# Reshaping a Nanobody Interface on the Penicillinase Repressor

The target is the bacterial penicillinase repressor.

Target sequence: MQLSNSEEQLMEHLWKLEKAFMKDLLEAYPEPKPATTTVATLLKRMIDKKFVAYNEFGNSREYYPLVEKTVYFSKHVNGLISSFFNNSASQFASFFTKGTNLSASELEELRKIIDSEIQKKKK

Starting nanobody, numbered sequentially like the target: QVQLQESGGGLVQPGGSLRLSCAASGDVFSIYLMGWYRQSPGKQRELVATISEPRGARHVYSVKGRFTISRENAKNAWYLQMNSLKPEDTGVYYCHARDYDLDHSWGQGTQVTVSS

This is the structural model for those sequences.
Amino acid sequence: MQLSNSEEQLMEHLWKLEKAFMKDLLEAYPEPKPATTTVATLLKRMIDKKFVAYNEFGNSREYYPLVEKTVYFSKHVNGLISSFFNNSASQFASFFTKGTNLSASELEELRKIIDSEIQKKKK
Amino acid sequence: QVQLQESGGGLVQPGGSLRLSCAASGDVFSIYLMGWYRQSPGKQRELVATISEPRGARHVYSVKGRFTISRENAKNAWYLQMNSLKPEDTGVYYCHARDYDLDHSWGQGTQVTVSS
């Protein structure tokens, strides 16, 4: 069960906020902002899909993610690697770096991220 | 594929306690999010509590302070301790797991009836 594009946009705001009231979610959108009723409908769907839950504080709901961003997108990337790159992260990385218009600066940033992850696994 | 089996339901008087258990088998290392839902007659299945590594235990307001979700990784199990039970807690309780592929697994449900 997957989030729609509109649901993913809202979910990205919620992941950044970690927990949020409706007011906080609306403020996170760029102009033009969606209607409150539109966001409420998306939240209801995301709750039904078990991506979002909430705590009640008086008459207000404080929403929070049930699924972390890394888990959500890792599932999608792992599916691509499995289906199209022979379960090989290096084949995917080769495709991604050669097939995208990344600048040298962006490639340097990727290298730093990889180095950081290697150091975490050596600990 | 993860299989879930609930146990511990039953008939209890108001103010009593029950402990529900959920045992997981199959691909248990794929489980990311564990939880409990309940369904009262004529209503939709509703969240009661969740537990996960990054967020820990969370409970809905109506059960906070009375119910406690916990996990026992060595047994691939999680539990719902239900204290101070009320007639409104009556329903079928389902254990729930979400794996890293975001697929759901559900138990068959265990009946909890709170009645004098």

Everything that follows is computed rather than measured: the structures are predicted, and each statement about binding is judged from the interfaces in those predictions.

## 1. Y32->A

Once Y32->A is made, the binder is predicted to grip the target more loosely than the reference, which here is the starting nanobody. The change is not kept.

Y32 sits in CDR1. In the reference its side chain lies against the target's V67, E68 and V71 and hydrogen-bonds to the backbone of E68. The mutant's predicted pose is too uncertain to show what A32 touches. A likely reason for the loss is size and polarity: alanine has neither the ring to cover the two valines nor a hydroxyl to hydrogen-bond.

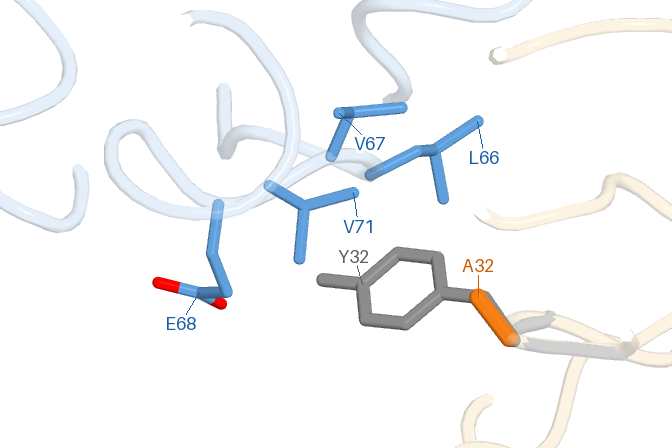
Y32->A beside the target's L66, V67, E68 and V71, with the old side chain in gray, the new one in orange and the target's residues in blue, laid onto the earlier design's pose. Here and below, any dashes link polar atoms that lie close in one sampled model; a bond that most other predictions lack is treated as absent in the text.

## 2. Y32->W

The predicted effect of Y32->W on binding is detrimental, so the reference remains the starting nanobody.

The residue being replaced is the same CDR1 tyrosine, with its packing on the target's V67, E68 and V71 and its hydrogen bond to the E68 backbone. Here too the model settles on no reliable placement, so the contacts of W32 cannot be read. Tryptophan is aromatic, but it is bulkier than tyrosine and lacks the hydroxyl. The result suggests that an aromatic ring alone is not enough at this position.

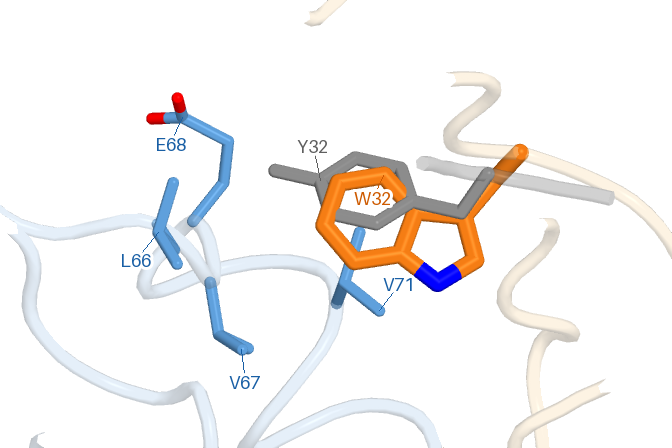
Y32->W beside the target's L66, V67, E68 and V71.

## 3. Y32->V

The Y32->V mutant is built from the same reference. Toward the target, it is predicted to be the weaker binder, and the change is dropped.

Valine is nonpolar, so it could in principle sit beside the target's V67 and V71. It is much smaller than tyrosine, though, and cannot make the hydrogen bond to the E68 backbone. The prediction gives no dependable view of V32 at the interface, so this remains an inference: greasiness without size or a polar group seems a poor substitute here.

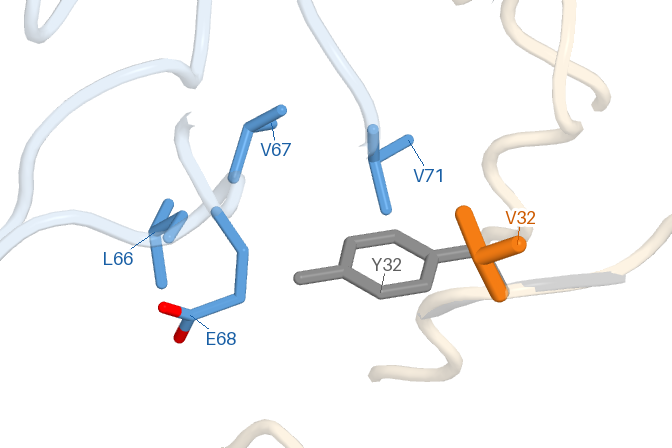
Y32->V beside the target's L66, V67, E68 and V71, laid onto the earlier design's pose.

## 4. L102->K

Once L102->K is made, the binder is predicted to grip the target far more loosely than the reference does. The starting nanobody still stands.

L102 belongs to CDR3, and in the reference it packs on the target's F51, V67 and Y72, a largely nonpolar and aromatic surface. The mutant has no trustworthy pose from which to list the contacts of K102. The chemistry offers a plausible reason: lysine carries a positive charge, which is costly to bury against nonpolar side chains.

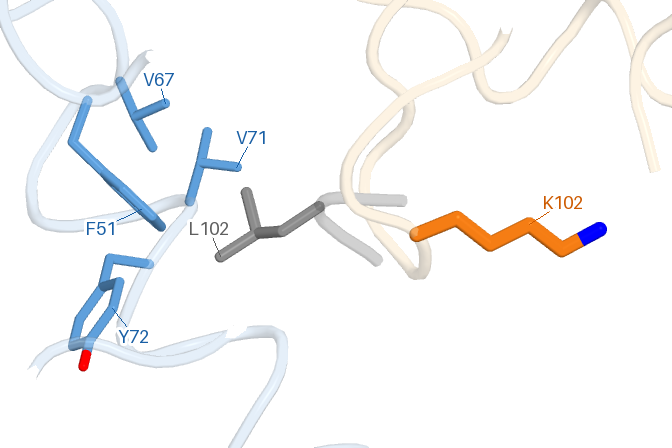
L102->K beside the target's F51, V67, V71 and Y72, laid onto the earlier design's pose.

## 5. R98->A

The predicted effect of R98->A on binding is detrimental, and the reference is unchanged.

R98, also in CDR3, packs on the target's F51 and hydrogen-bonds through its side chain to the backbones of K49 and K50. Alanine is too short and too nonpolar to do the same work. What A98 does instead is unclear, because the predicted complex is not well defined. The loss probably reflects the missing side chain, since almost nothing is left to reach the target.

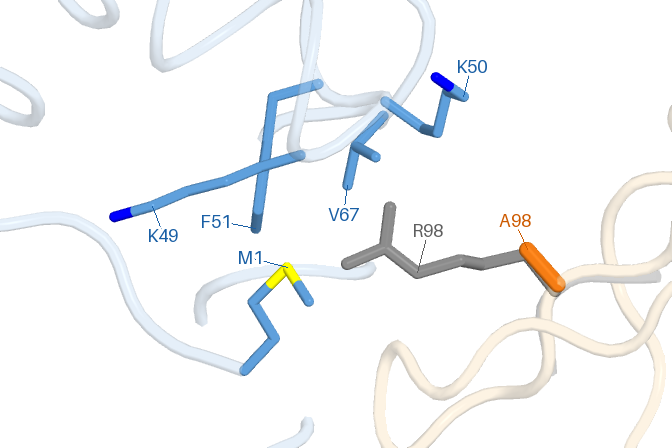
R98->A beside the target's M1, K49, K50, F51 and V67.

## 6. P54->T and R98->Y

The mutant carrying P54->T and R98->Y is built from the starting nanobody. Toward the target, it is predicted to be neither stronger nor weaker, so neither change is carried forward.

P54, in CDR2, packs on the target's E68; T54 hydrogen-bonds to E68 instead. In CDR3, Y98 keeps the hydrogen bonds to the backbones of K49 and K50 that R98 made, but trades packing on F51 for packing on K50 and V67. The binder's Y32 also gains a hydrogen bond to the L66 backbone. These look like exchanges of one contact for another, which may be why the balance hardly moves. With two changes made together, their separate effects cannot be told apart.

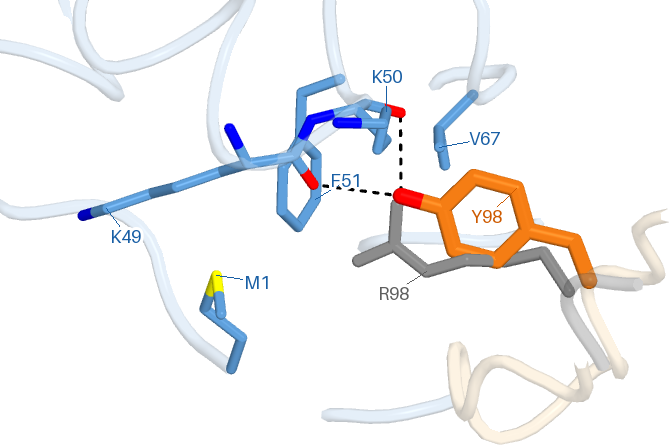
R98->Y beside the target's M1, K49, K50, F51 and V67.

## 7. R98->M

Once R98->M is made, the binder is predicted to grip the target more tightly than the starting nanobody does. This mutant becomes the reference.

M98 gives up the hydrogen bonds to the K49 and K50 backbones and the packing on F51. In their place it packs on the target's K50 and V67, and the binder's Y32 gains a hydrogen bond to the L66 backbone. Methionine is long, nonpolar and uncharged. It probably suits V67 while avoiding a positive charge beside two lysines, and unlike alanine it is long enough to reach.

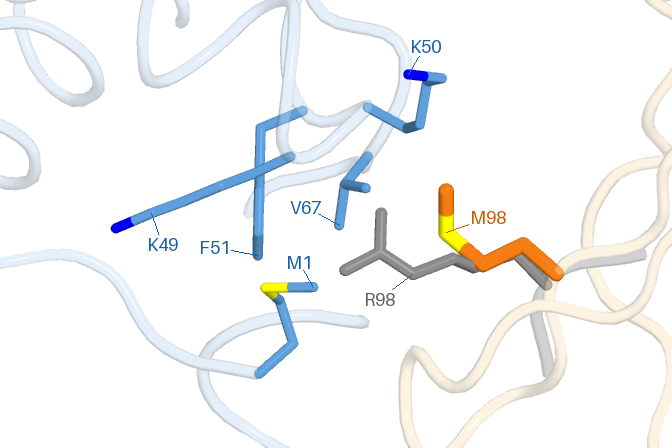
R98->M beside the target's M1, K49, K50, F51 and V67.

## 8. H104->N

The predicted effect of H104->N on binding is favorable. The reference now carries both M98 and N104.

Position 104 is near the end of CDR3. In the M98 reference, H104 hydrogen-bonds to the backbone of the target's K49 and packs on K50, and N104 does both as well. The differences lie elsewhere: the binder's Y61 now packs on N55 and its H96 on K50, while L33 leaves L66 and R55 loses a salt bridge with the target's E18. The contacts at 104 itself do not explain the gain. It may come from these surrounding shifts, but that is uncertain.

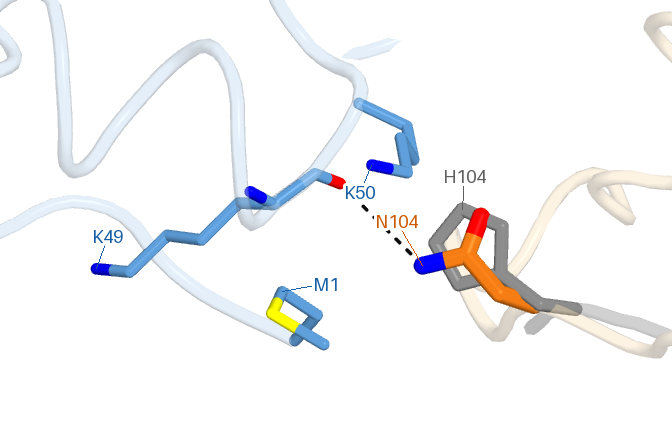
H104->N beside the target's M1, K49 and K50.

## 9. M98->Q

The M98->Q mutant is built from the new reference. Toward the target, it is predicted to be much the weaker binder, so M98 stays.

Q98 gains a hydrogen bond to the backbone of K50 but loses M98's packing on K50 and V67. Around it, the binder's Y32 no longer packs on V67 and H96 no longer packs on K50, although L33 regains L66. Glutamine is similar in length to methionine but polar. The likely lesson is that one hydrogen bond does not repay the nonpolar contact given up here.

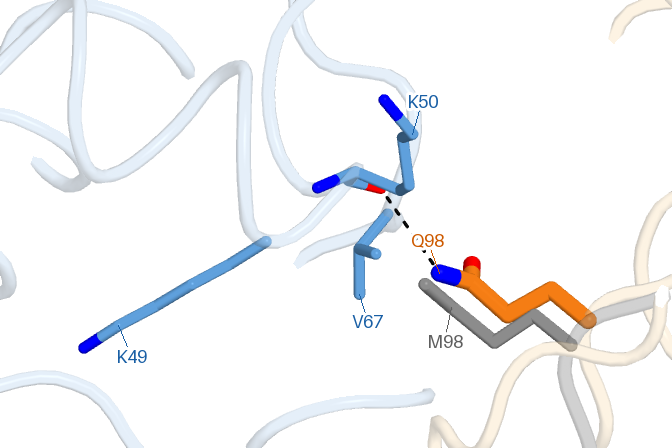
M98->Q beside the target's K49, K50 and V67.

## 10. Y32->W and L102->Y

Once Y32->W and L102->Y are made together, the binder is predicted to grip the target more loosely than the reference does. Neither change is kept.

W32 still packs on the target's V67 and V71 but loses the hydrogen bond to the E68 backbone. Y102 keeps F51, V67 and Y72, swaps K75 for M1, and adds a hydrogen bond to the Y72 backbone. The binder's D101 gains a backbone-to-backbone hydrogen bond with M1 and a salt bridge with K75, while H96 leaves K50. The lost bond at 32 is a plausible cost, in keeping with the earlier tryptophan mutant, but this pair does not show how much either change contributes.

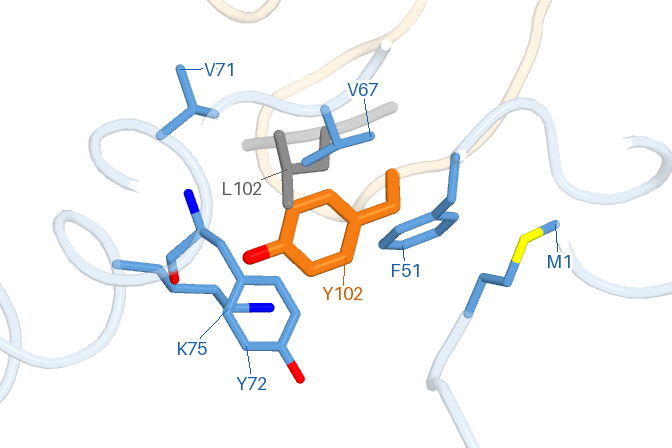
L102->Y beside the target's M1, F51, V67, V71, Y72 and K75.

## 11. R55->V

The predicted effect of R55->V on binding is neutral, and the reference keeps its arginine.

R55, in CDR2, packs on the target's E68 and forms a salt bridge with it. V55 still packs on E68, but an uncharged side chain cannot form the salt bridge. Since the predicted binding barely changes, that charge pairing seems to add little in this setting.

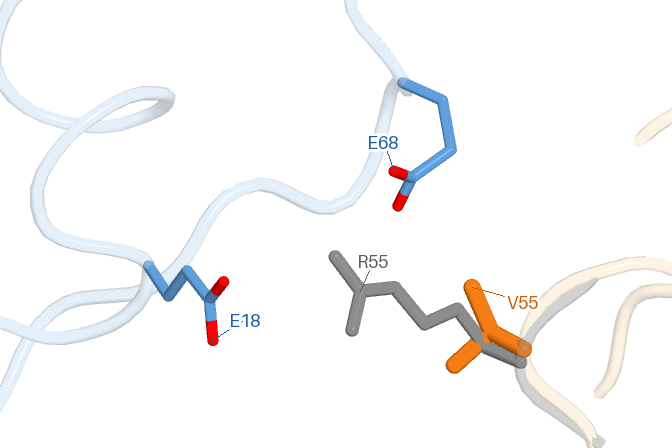
R55->V beside the target's E18 and E68.

## 12. Y32->R

The Y32->R mutant is built from the reference with M98 and N104. Toward the target, it is predicted to be the weaker binder, and Y32 is retained.

In this reference, Y32 packs on V67 and V71 and hydrogen-bonds to the E68 backbone. R32 keeps only the packing on V71. The disturbance spreads: the binder's H96 leaves K50, Y100 leaves V71 and L102 leaves V67. L33 gains L66, and D101 gains a backbone-to-backbone hydrogen bond with M1. A charged, non-aromatic side chain is probably a poor match for the two valines, even with an acidic residue nearby.

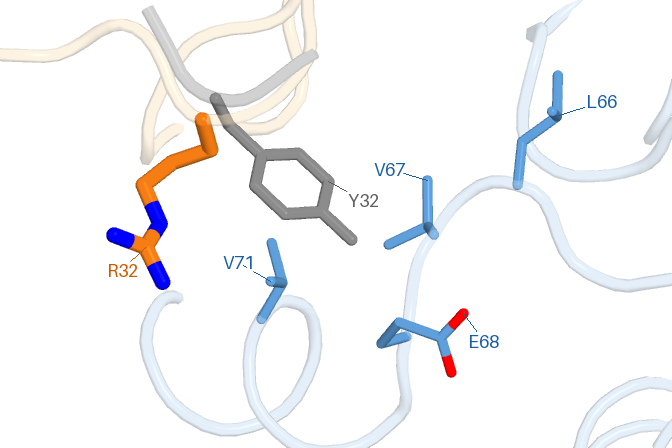
Y32->R beside the target's L66, V67, E68 and V71.

## 13. P54->T

Once P54->T is made, the binder is predicted to grip the target about as tightly as the reference does. The change is not carried forward.

P54 makes only slight contact with the target's E68 in this reference. T54 hydrogen-bonds to E68, and the binder's Y32 gains a hydrogen bond to the same residue, but Y61 gives up its packing on N55. Threonine's small polar side chain suits E68, yet the gain is probably modest and offset by the loss at N55.

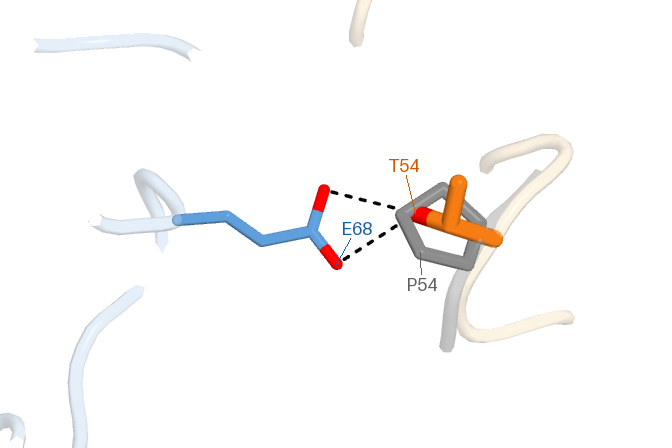
P54->T beside the target's E68.

## 14. P54->S and D101->P

The predicted effect of P54->S and D101->P together on binding is strongly detrimental. The reference stands.

S54 makes the same slight contact with the target's E68 that P54 did. In CDR3, D101 lightly touches M1 and K75, whereas P101 hydrogen-bonds to K75 through its own backbone. These contacts do not account for so large a drop. Proline is rigid and might disturb the CDR3 loop, but that is only a possibility, and the two changes were not separated.

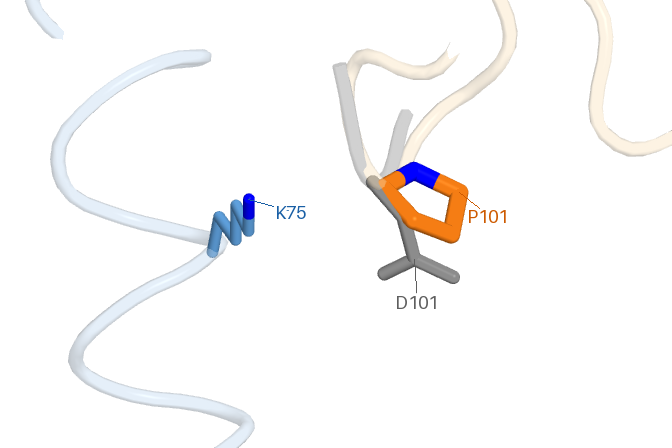
D101->P beside the target's K75.

## 15. Y100->M

The Y100->M mutant is built from the same reference. Toward the target, it is predicted to be neither stronger nor weaker, so Y100 stays.

Y100, in CDR3, packs on the target's V71, and M100 does the same. Both side chains are large enough and nonpolar enough to cover a valine, which probably explains why the exchange matters so little. Aromaticity does not appear to be essential here.

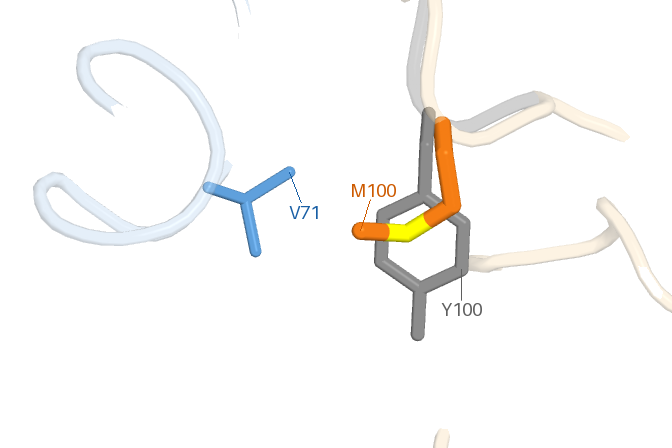
Y100->M beside the target's V71.

## 16. P54->R and L102->F

Once P54->R and L102->F are made, the binder is predicted to grip the target more tightly than the reference does. Both changes are carried forward.

R54 turns a slight touch into a set of contacts: it packs on the target's E68 and V71, forms a salt bridge with E68 and hydrogen-bonds to T70. F102 keeps L102's packing on F51, V67, Y72 and K75 and adds V71. Nearby, the binder's Y32 gains a hydrogen bond to E68, and R55 gains one to the L66 backbone. Opposite charges at 54 and a larger aromatic surface at 102 both fit the result, but the share owed to each is unknown.

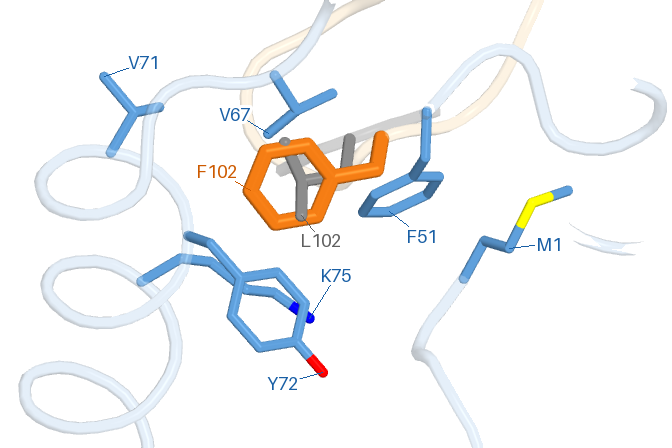
L102->F beside the target's M1, F51, V67, V71, Y72 and K75.

## 17. D101->N

The predicted effect of D101->N on binding is neutral, so the reference keeps D101.

D101 only grazes the target's K75 in this reference. N101 packs on K75 and forms a backbone-to-backbone hydrogen bond with M1. Asparagine is close to aspartate in size but has no negative charge to offer a lysine, which may offset the added contacts.

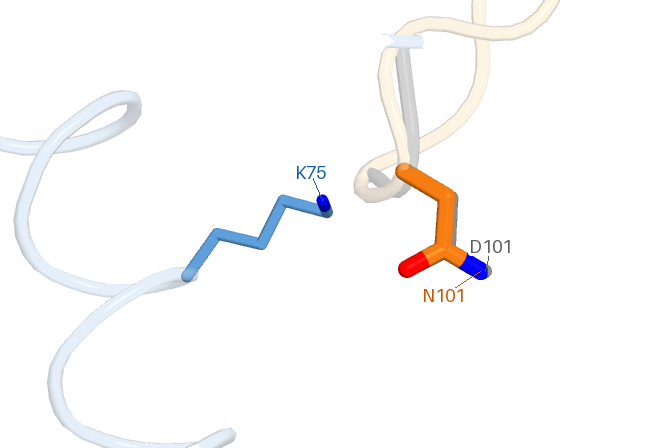
D101->N beside the target's K75.

## The final design

The best design overall is the mutant from section 16, carrying P54->R, R98->M, L102->F and H104->N. It is predicted to bind far more strongly than the starting nanobody.

Final sequence: QVQLQESGGGLVQPGGSLRLSCAASGDVFSIYLMGWYRQSPGKQRELVATISERRGARHVYSVKGRFTISRENAKNAWYLQMNSLKPEDTGVYYCHAMDYDFDNSWGQGTQVTVSS

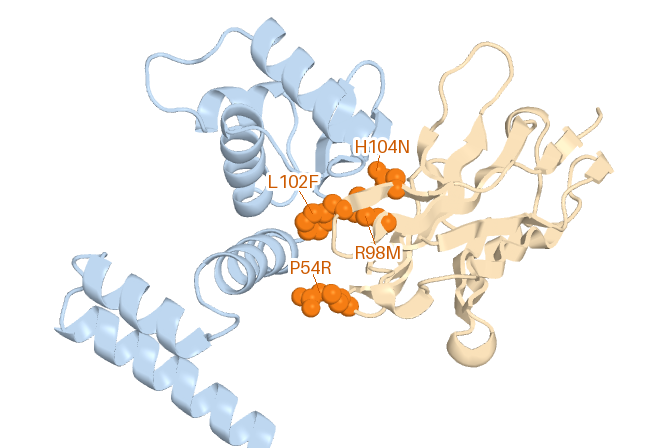
The whole final complex, with the target in pale blue, the binder in pale orange and the side chains that differ from the start as orange spheres.

## What this target wants from a binder

The predictions favor a tyrosine at position 32, where a ring covers the target's V67 and V71 while a hydroxyl allows hydrogen bonding around E68. Alanine, valine, tryptophan and arginine each fall short there when tried alone.

In CDR3, position 102 faces F51, V67, V71, Y72 and K75 and calls for a large nonpolar side chain. Leucine serves, and phenylalanine appears in the best design, though it arrived together with R54. Lysine is to be avoided. Position 98 favors a long nonpolar side chain against K50 and V67: methionine does well, alanine is too short and glutamine too polar. At 104, asparagine is favored over histidine for reasons the contacts leave open, and at 100 either tyrosine or methionine covers V71.

In CDR2, an arginine at 54 is a promising partner for the acidic E68, with the same doubt about shared credit, while threonine there changes little. The charge at 55 looked dispensable when tested, before R54 was present. At 101, asparagine is tolerated, but proline is best treated with caution, since its only trial, alongside S54, was predicted to be much weaker.